The target is a DUF4125 domain-containing protein from Eubacteriales.

Target sequence: MEKKAVIEKIISIEWTMFDAVENISGRASCQDDYDTFRIMRKSQLEAWNAETLESYLNDLKTAQENGRNLLSEKYAFMMEYTSPDEFEQIRDRLPDITEDKKRLIEAIVPEHVKWLEQLAPEYPMLVGGGRPIHSSEDEKYDTSFETYLRGELSTYSIETLKKYRRFQEHLLEQGKNMNLDILKNMAREYGYASLEQAEERMSRN

Starting binder: SKFKNDDIKAPIDFLWEKYYHLRLSLKEPPSSEQKKKFKEDYKKALKEVAEMTDDEKIIKEAEEALKKMGKWQFGIEIN

Here is the predicted structure of the unmutated complex.
């Protein structure tokens, strides 16, 4: 299947799951904004290789067949760090995270944190305007990139995590930065000619 | 299995994502109408947090986060 087609199928399934997420405070306005959701997800997914995309599409299809909502599970996994008292009330309904999965997640996350740290001096408005980078900042009312990524990776199958980590290692060997690629994809989706143009726009009020 | 997102931070976190992307989608600085909409969303988000907890420290921290967001995203001060 063509990479573009795989990405479109992923986004379609994820949107269905995102639309169905129930929040204690009621429906969030971002659940009515498909265009933003699509840009965010497409920007990230286009940075992946085809093998990882196909494996993740299978994870989503399997979750649907079993009546699971991976986006709801993502937010639940994030709660371990952001709302631990509430997390304790639901932890026994979440899938167990095996030691092999924990090992892969803890290998993947620090490299993404380093990648984002490398971008912050060059693109302070694009990076600084987003989530805080480090989980040590989770005590604020803005969930860190690190915690968000851990929550998302916790929903992946072990097969997808292995393929993701192998691809990440390949990028590291080539001196490439996946977070840079994601940022470039996002700027392009919003119609900017370059990251520098997007950064300049974000620096104006 | 289905889960409610019981994260007390969710109302504020969702607003950060919304307004970061709104700003990026706009080729010009936000209009006065968009700034007014932010102020409405700010009040709603604080109300939602206050409905989830009676802890005044948590409510104050949420208020400070929203003030930071208004300053960063739109160059407005909320007092």
């Amino acid at each position: 299947m063509e990479k573009k087609a795989v990405i479109e199928k992923i986004i379609s399934i994820e949107w269905t799951m995102f639309d169905a997420v129930e929040n204690i405070s009621g429906r969030a306005s971002c659940q009515d904004d498909y265009d933003t959701f699509r840009i965010m997800r497409k920007s990230q997914l286009e940075a992946w290789n085809a093998e990882t995309l196909e494996s993740y599409l299978n994870d989503l299809k399997t979750a649907q067949e079993n009546g699971r909502n991976l986006l709801s599970e993502k937010y639940a996994f994030m709660m371990e760090y952001t709302s631990p008292d509430e997390f304790e009330q639901i932890r026994d309904r979440l899938p167990d995270i095996t030691e092999d999965k924990k090992r892969l997640i803890e290998a993947i996350v620090p490299e993404h944190v380093k990648w984002l740290e490398q971008l912050a001096p060059e693109y302070p408005m694009l990076v600084g305007g987003g989530r805080p980078i480090h989980s040590s900042e989770d005590e604020k009312y803005d969930t860190s990139f690190e915690t968000y990524l851990r929550g998302e990776l916790s929903t992946y199958s072990i097969e997808t995590l292995k393929k993701y980590r192998r691809f990440q290692e390949h990028l590291l060997e080539q001196g490439k930065n996946m977070n840079l690629d994601i940022l470039k994809n996002m700027a392009r989706e919003y119609g900017y000619a370059s990251l520098e143009q997007a950064e300049e726009r974000m620096s104006r009020n | 299995s289905k889960f409610k997102n019981d994260d007390i931070k969710a109302p504020i976190d969702f607003l950060w994502e919304k307004y970061y992307h709104l700003r990026l989608s706009l080729k010009e600085p936000p209009s006065s109408e968009q700034k007014k909409k932010f102020k409405e969303d700010y009040k709603k988000a604080l109300k939602e947090v206050a409905e989830m907890t009676d802890d005044e420290k948590i409510i104050k921290e949420a208020e400070e986060a929203l003030k930071k967001m208004g300053k960063w995203q739109f160059g407005i001060e909320i007092n």

All structures and effects reported here are computed predictions, not measurements.

The first variant changes histidine 21 to alanine in the binder's first helix. His21 rests against target Thr36, Met40 and Tyr190 and hydrogen-bonds to that tyrosine. Alanine on the binder: predicted binding down against the start, which remains the working design. Ala21 hardly reaches those residues, so the loss probably reflects both missing bulk and the missing bond.

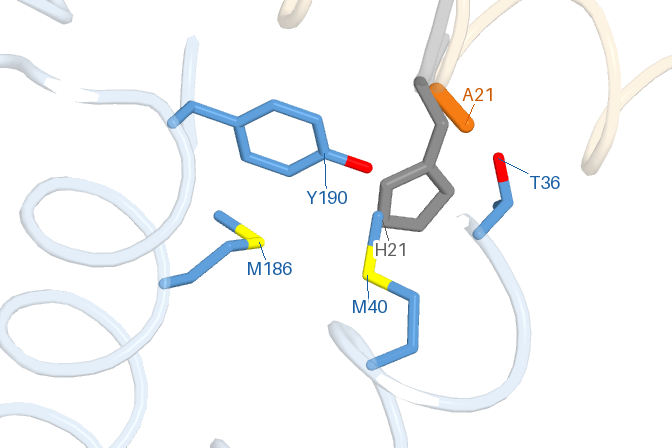
Histidine 21 to alanine, with the old side chain gray, the new one orange, and target Thr36, Met40, Met186 and Tyr190 blue. Throughout, dashed lines are the polar contacts of just the one model drawn; only those that persist from model to model count as bonds in the text.

Asparagine 5 to glutamine and aspartate 6 to phenylalanine come together at the start of that helix. Asn5 hydrogen-bonds to target Glu22, Asn23 and Ile24, and Asp6 touches target Met79. Edited this way, the binder is expected to bind about as strongly, and neither replacement is kept. Gln5 loses those bonds while Phe6 adds contact with target Ile90, so opposing effects may cancel.

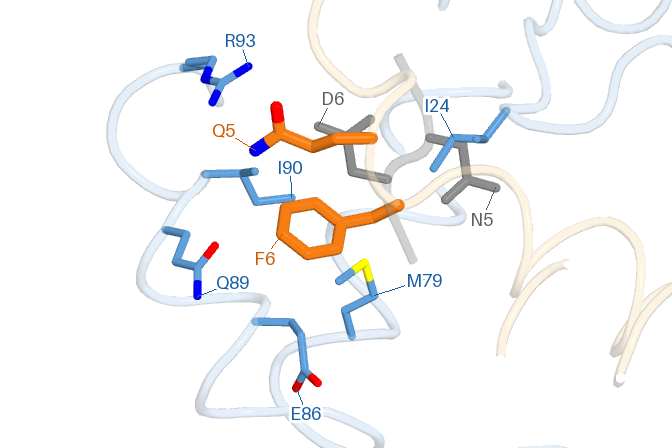
Asparagine 5 to glutamine and aspartate 6 to phenylalanine near target Ile24, Met79 and Ile90, with the old binder overlaid on the new pose.

Leucine 26 to tyrosine alters the loop after the first helix, where the Leu26 backbone bonds to target Arg201. With tyrosine in place, modelled binding falls, and leucine stays. The backbone bond survives, and the local contacts do not explain the drop.

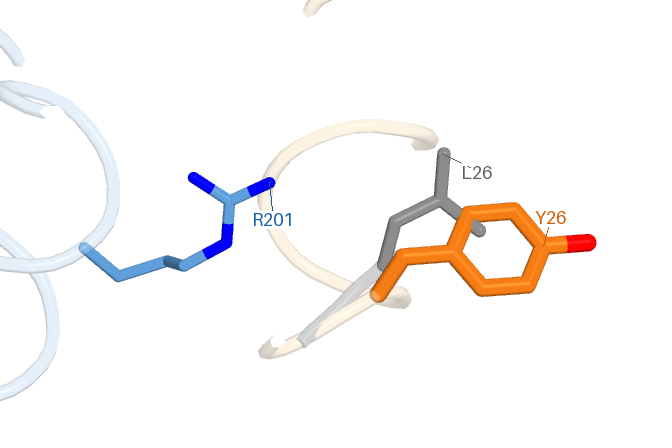
Leucine 26 to tyrosine beside target Arg201.

Tryptophan 72 to lysine, in the binder's third helix, replaces a ring lying against target Met125, Gly128 and Gly129. The predicted interaction benefits, and this variant becomes the working design. Lys72 still touches Gly129 and hydrogen-bonds to the backbone of target Gly130. Glycines leave their backbone accessible, which may suit a slender donor. The pose also shifts, bringing binder Ala10 and Asp13 against target Tyr75, so the gain need not be local.

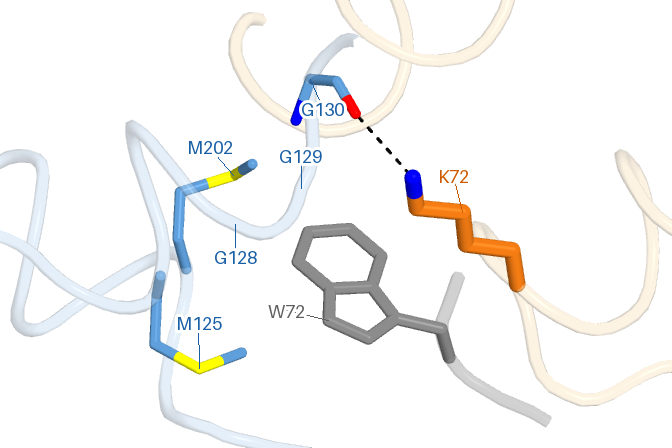
Tryptophan 72 to lysine with target Met125, Gly128, Gly129 and Gly130.

Aspartate 6 to alanine trims a binder side chain that now only grazes target Ala76, Met79, Ile90 and Arg93. The computed call is no real difference, and the working design is unchanged. Ala6 settles against target Tyr75 and Ala76, but binder Lys9 loses its hold on target Met78 and Thr143, perhaps an even trade.

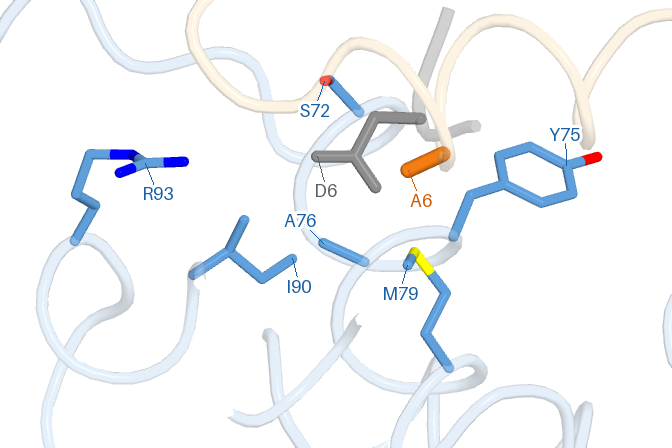
Aspartate 6 to alanine among target Tyr75, Ala76, Met79 and Ile90.

Arginine 23 to glutamine lies late in the first helix. Arg23 bonds through its own backbone to target Arg201, and both touches target Met202 and hydrogen-bonds to its backbone. Glutamine on the binder: predicted binding down against the working design, so arginine stays. Gln23 exchanges the Met202 bond for one to target Asn205, apparently a poor substitute.

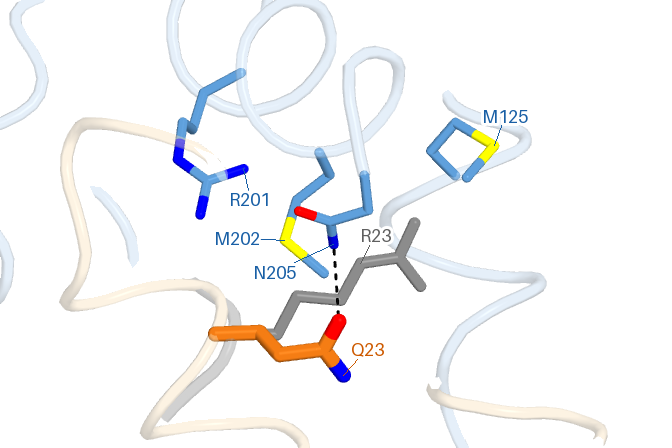
Arginine 23 to glutamine with target Arg201, Met202 and Asn205.

Isoleucine 8 to serine changes a first-helix residue that leans on target Tyr141. With this replacement the binder is predicted to bind less strongly, and it is set aside. Ser8 leaves Tyr141 and only brushes target Asn23. A small polar group probably cannot cover the aromatic ring as isoleucine does.

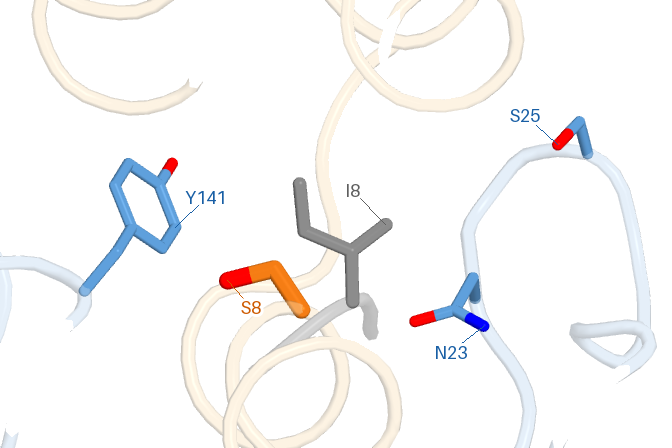
Isoleucine 8 to serine with target Asn23, Ser25 and Tyr141.

Histidine 21 to tyrosine revisits the binder ring that sits among target Thr36, Met40, Met186 and Tyr190. With tyrosine there, computed binding falls, and histidine is retained. Tyr21 keeps those neighbours and adds target Ile39, but lacks the hydrogen bond to Tyr190. Both a smaller and a larger residue lose this bond and fare worse, suggesting that filling the space is not enough.

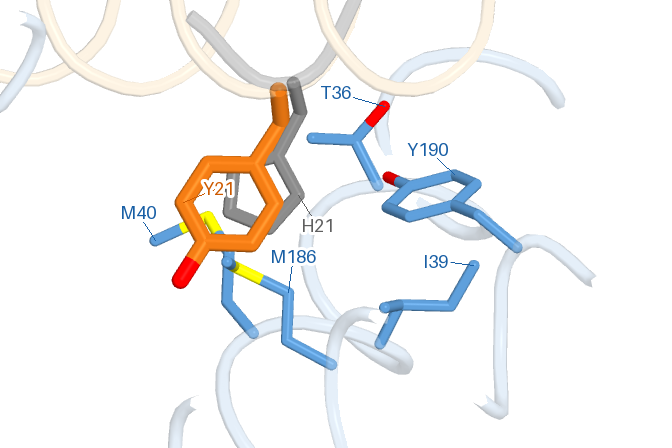
Histidine 21 to tyrosine among target Thr36, Ile39, Met40, Met186 and Tyr190.

Arginine 23 to phenylalanine puts a ring where the binder engages target Arg201 and Met202. The modelled interaction suffers, and the variant is dropped. Phe23 keeps only the backbone bond to Arg201, and the pose moves. Like glutamine, it makes no bond to the Met202 backbone, a plausible shared cause.

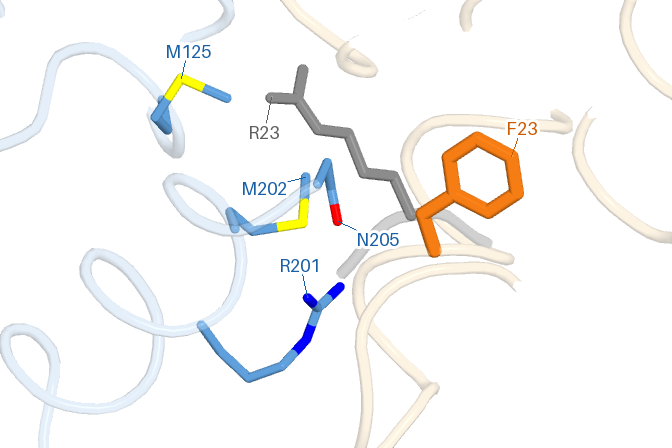
Arginine 23 to phenylalanine with target Met125, Arg201 and Met202.

Proline 11 to lysine sits within the first helix, where Pro11 contacts target Arg27. The predicted call is far better, and Lys11 joins the working design. It makes only glancing contact with target Glu22, too little to explain so large a gain. A likelier reason is a steadier helix, since lysine supplies the backbone hydrogen-bond donor that proline lacks.

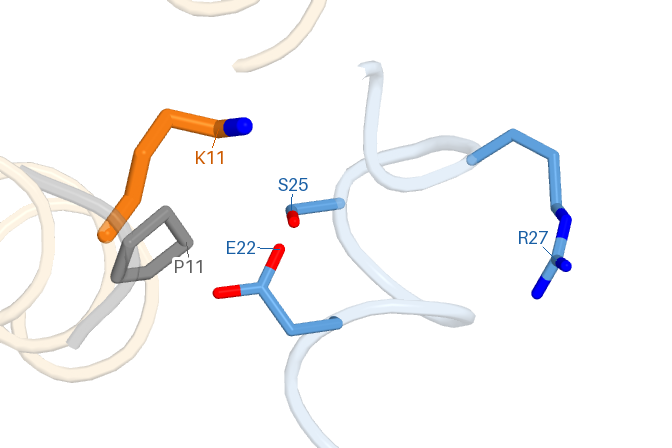
Proline 11 to lysine near target Glu22, Ser25 and Arg27.

Glutamate 48 to glutamine removes a charge from the second helix, at a position that skims target Ser25 and Arg27. Glutamine on the binder: computed binding flat, and glutamate stays. Gln48 only just reaches Arg27, so the position seems peripheral.

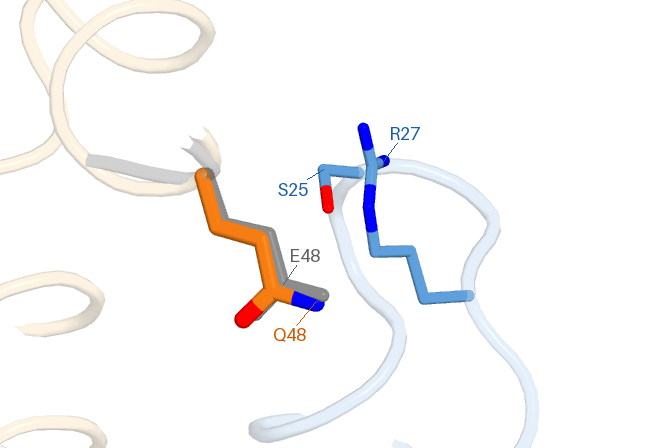
Glutamate 48 to glutamine near target Ser25 and Arg27.

Aspartate 6 to alanine returns, paired with glutamine 73 to tyrosine in the third helix. Asp6 now contacts target Ala76 and Ile90, and Gln73 bonds to the backbone of target Gly129. With both replacements the binder is expected to bind more strongly, and both enter the working design. Tyr73 preserves that bond, Ala6 fits against target Tyr75 and Ala76, and binder Phe3 gains contact with target Ala76 and Ile90. Closer nonpolar packing may help. Alanine alone is neutral in an earlier background and tyrosine is untested alone, so neither can take sole credit.

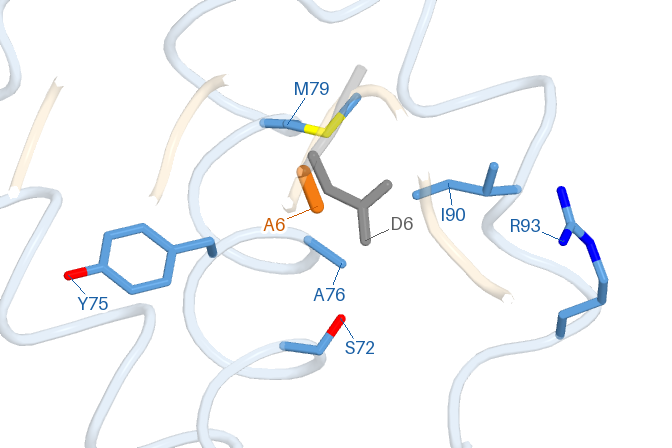
Aspartate 6 to alanine with target Ser72, Tyr75, Ala76 and Ile90.

Glutamate 17 to asparagine changes a first-helix residue that touches target Met40 and forms a salt bridge with target Arg131. With asparagine in place, predicted binding stays level, and it is not adopted. Asn17 keeps the Met40 contact without the bridge, which appears dispensable.

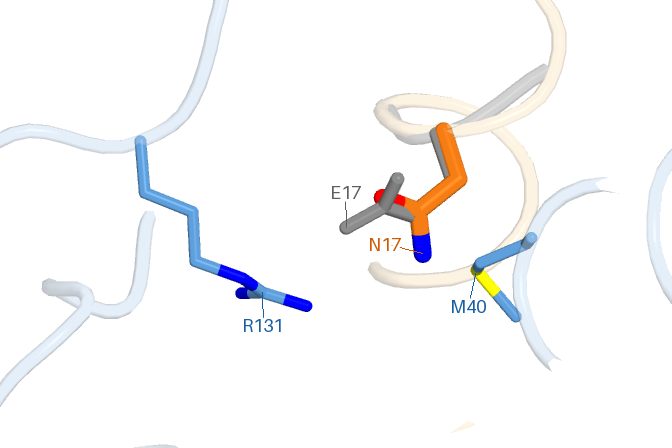
Glutamate 17 to asparagine with target Met40 and Arg131.

Glutamate 17 to aspartate shortens the same side chain beside target Met40 and Arg131 while preserving its charge. The modelled interaction is essentially unaffected, and glutamate remains. Asp17 holds both the contact and the salt bridge, suggesting some tolerance in length.

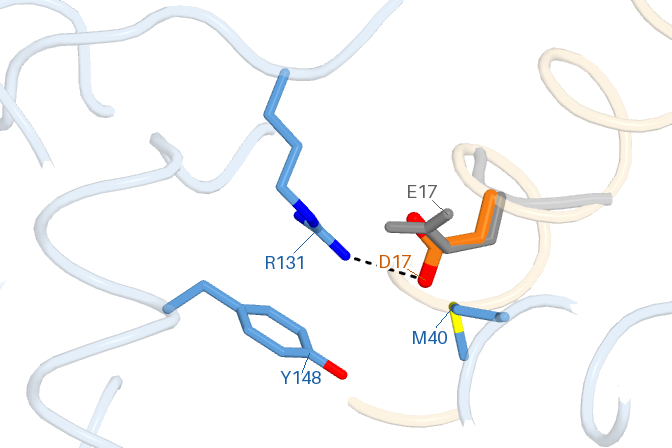
Glutamate 17 to aspartate with target Met40, Arg131 and Tyr148.

Aspartate 7 to threonine lies early in the first helix, where Asp7 meets target Val21 and Ile24 and hydrogen-bonds to target Ser72. The computed call is about the same, so aspartate stays. Thr7 retains only the Val21 contact, implying that the others add little.

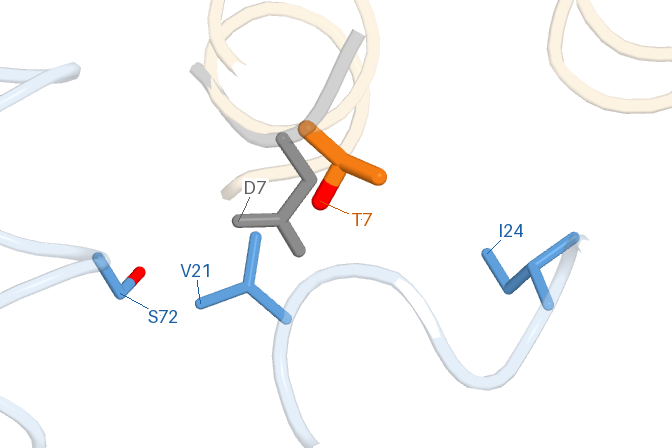
Aspartate 7 to threonine with target Val21, Ile24 and Ser72.

Alanine 10 to methionine lengthens a first-helix side chain facing target Tyr75. Methionine on the binder: predicted binding flat, and it is not carried forward. Met10 also reaches target Phe18, Val21 and Leu71. The cost of ordering a flexible side chain may offset this extra packing.

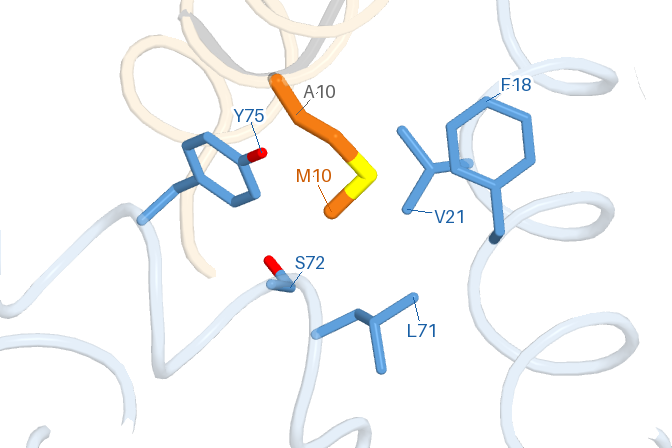
Alanine 10 to methionine among target Phe18, Val21, Leu71 and Tyr75.

The best design overall combines aspartate 6 to alanine, proline 11 to lysine, tryptophan 72 to lysine and glutamine 73 to tyrosine. It is predicted to bind far better than the start, with a confidently modelled interface.

Final binder: SKFKNADIKAKIDFLWEKYYHLRLSLKEPPSSEQKKKFKEDYKKALKEVAEMTDDEKIIKEAEEALKKMGKKYFGIEIN

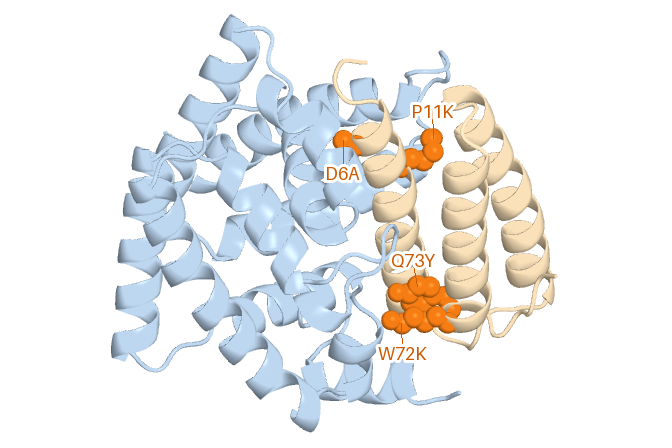
The final complex, with the target pale blue, the binder pale orange and the side chains that differ from the start as orange spheres.

Against this target, the predictions favor a long first helix with lysine rather than proline at position 11. Along it, they prefer nonpolar Ile8 against target Tyr141, and His21, whose ring both fits beside target Tyr190 and bonds to it. Arginine is preferred at 23, although in the final model it only contacts target Asn205, leaving the reason uncertain. Binder Phe3, Phe14, Tyr20 and Leu24 supply further hydrophobic contact, and Lys9 and Asp13 add polar bonds, though no variant tests them.

In the third helix, the predictions favor lysine over tryptophan at 72, facing the backbone of the target's glycine stretch, and they favor Tyr73 together with a small Ala6 in the first helix. Binder positions 7, 10, 17 and 48 tolerate the replacements tried without gaining from them. The predictions argue against serine at 8, alanine or tyrosine at 21, glutamine or phenylalanine at 23, and tyrosine at 26.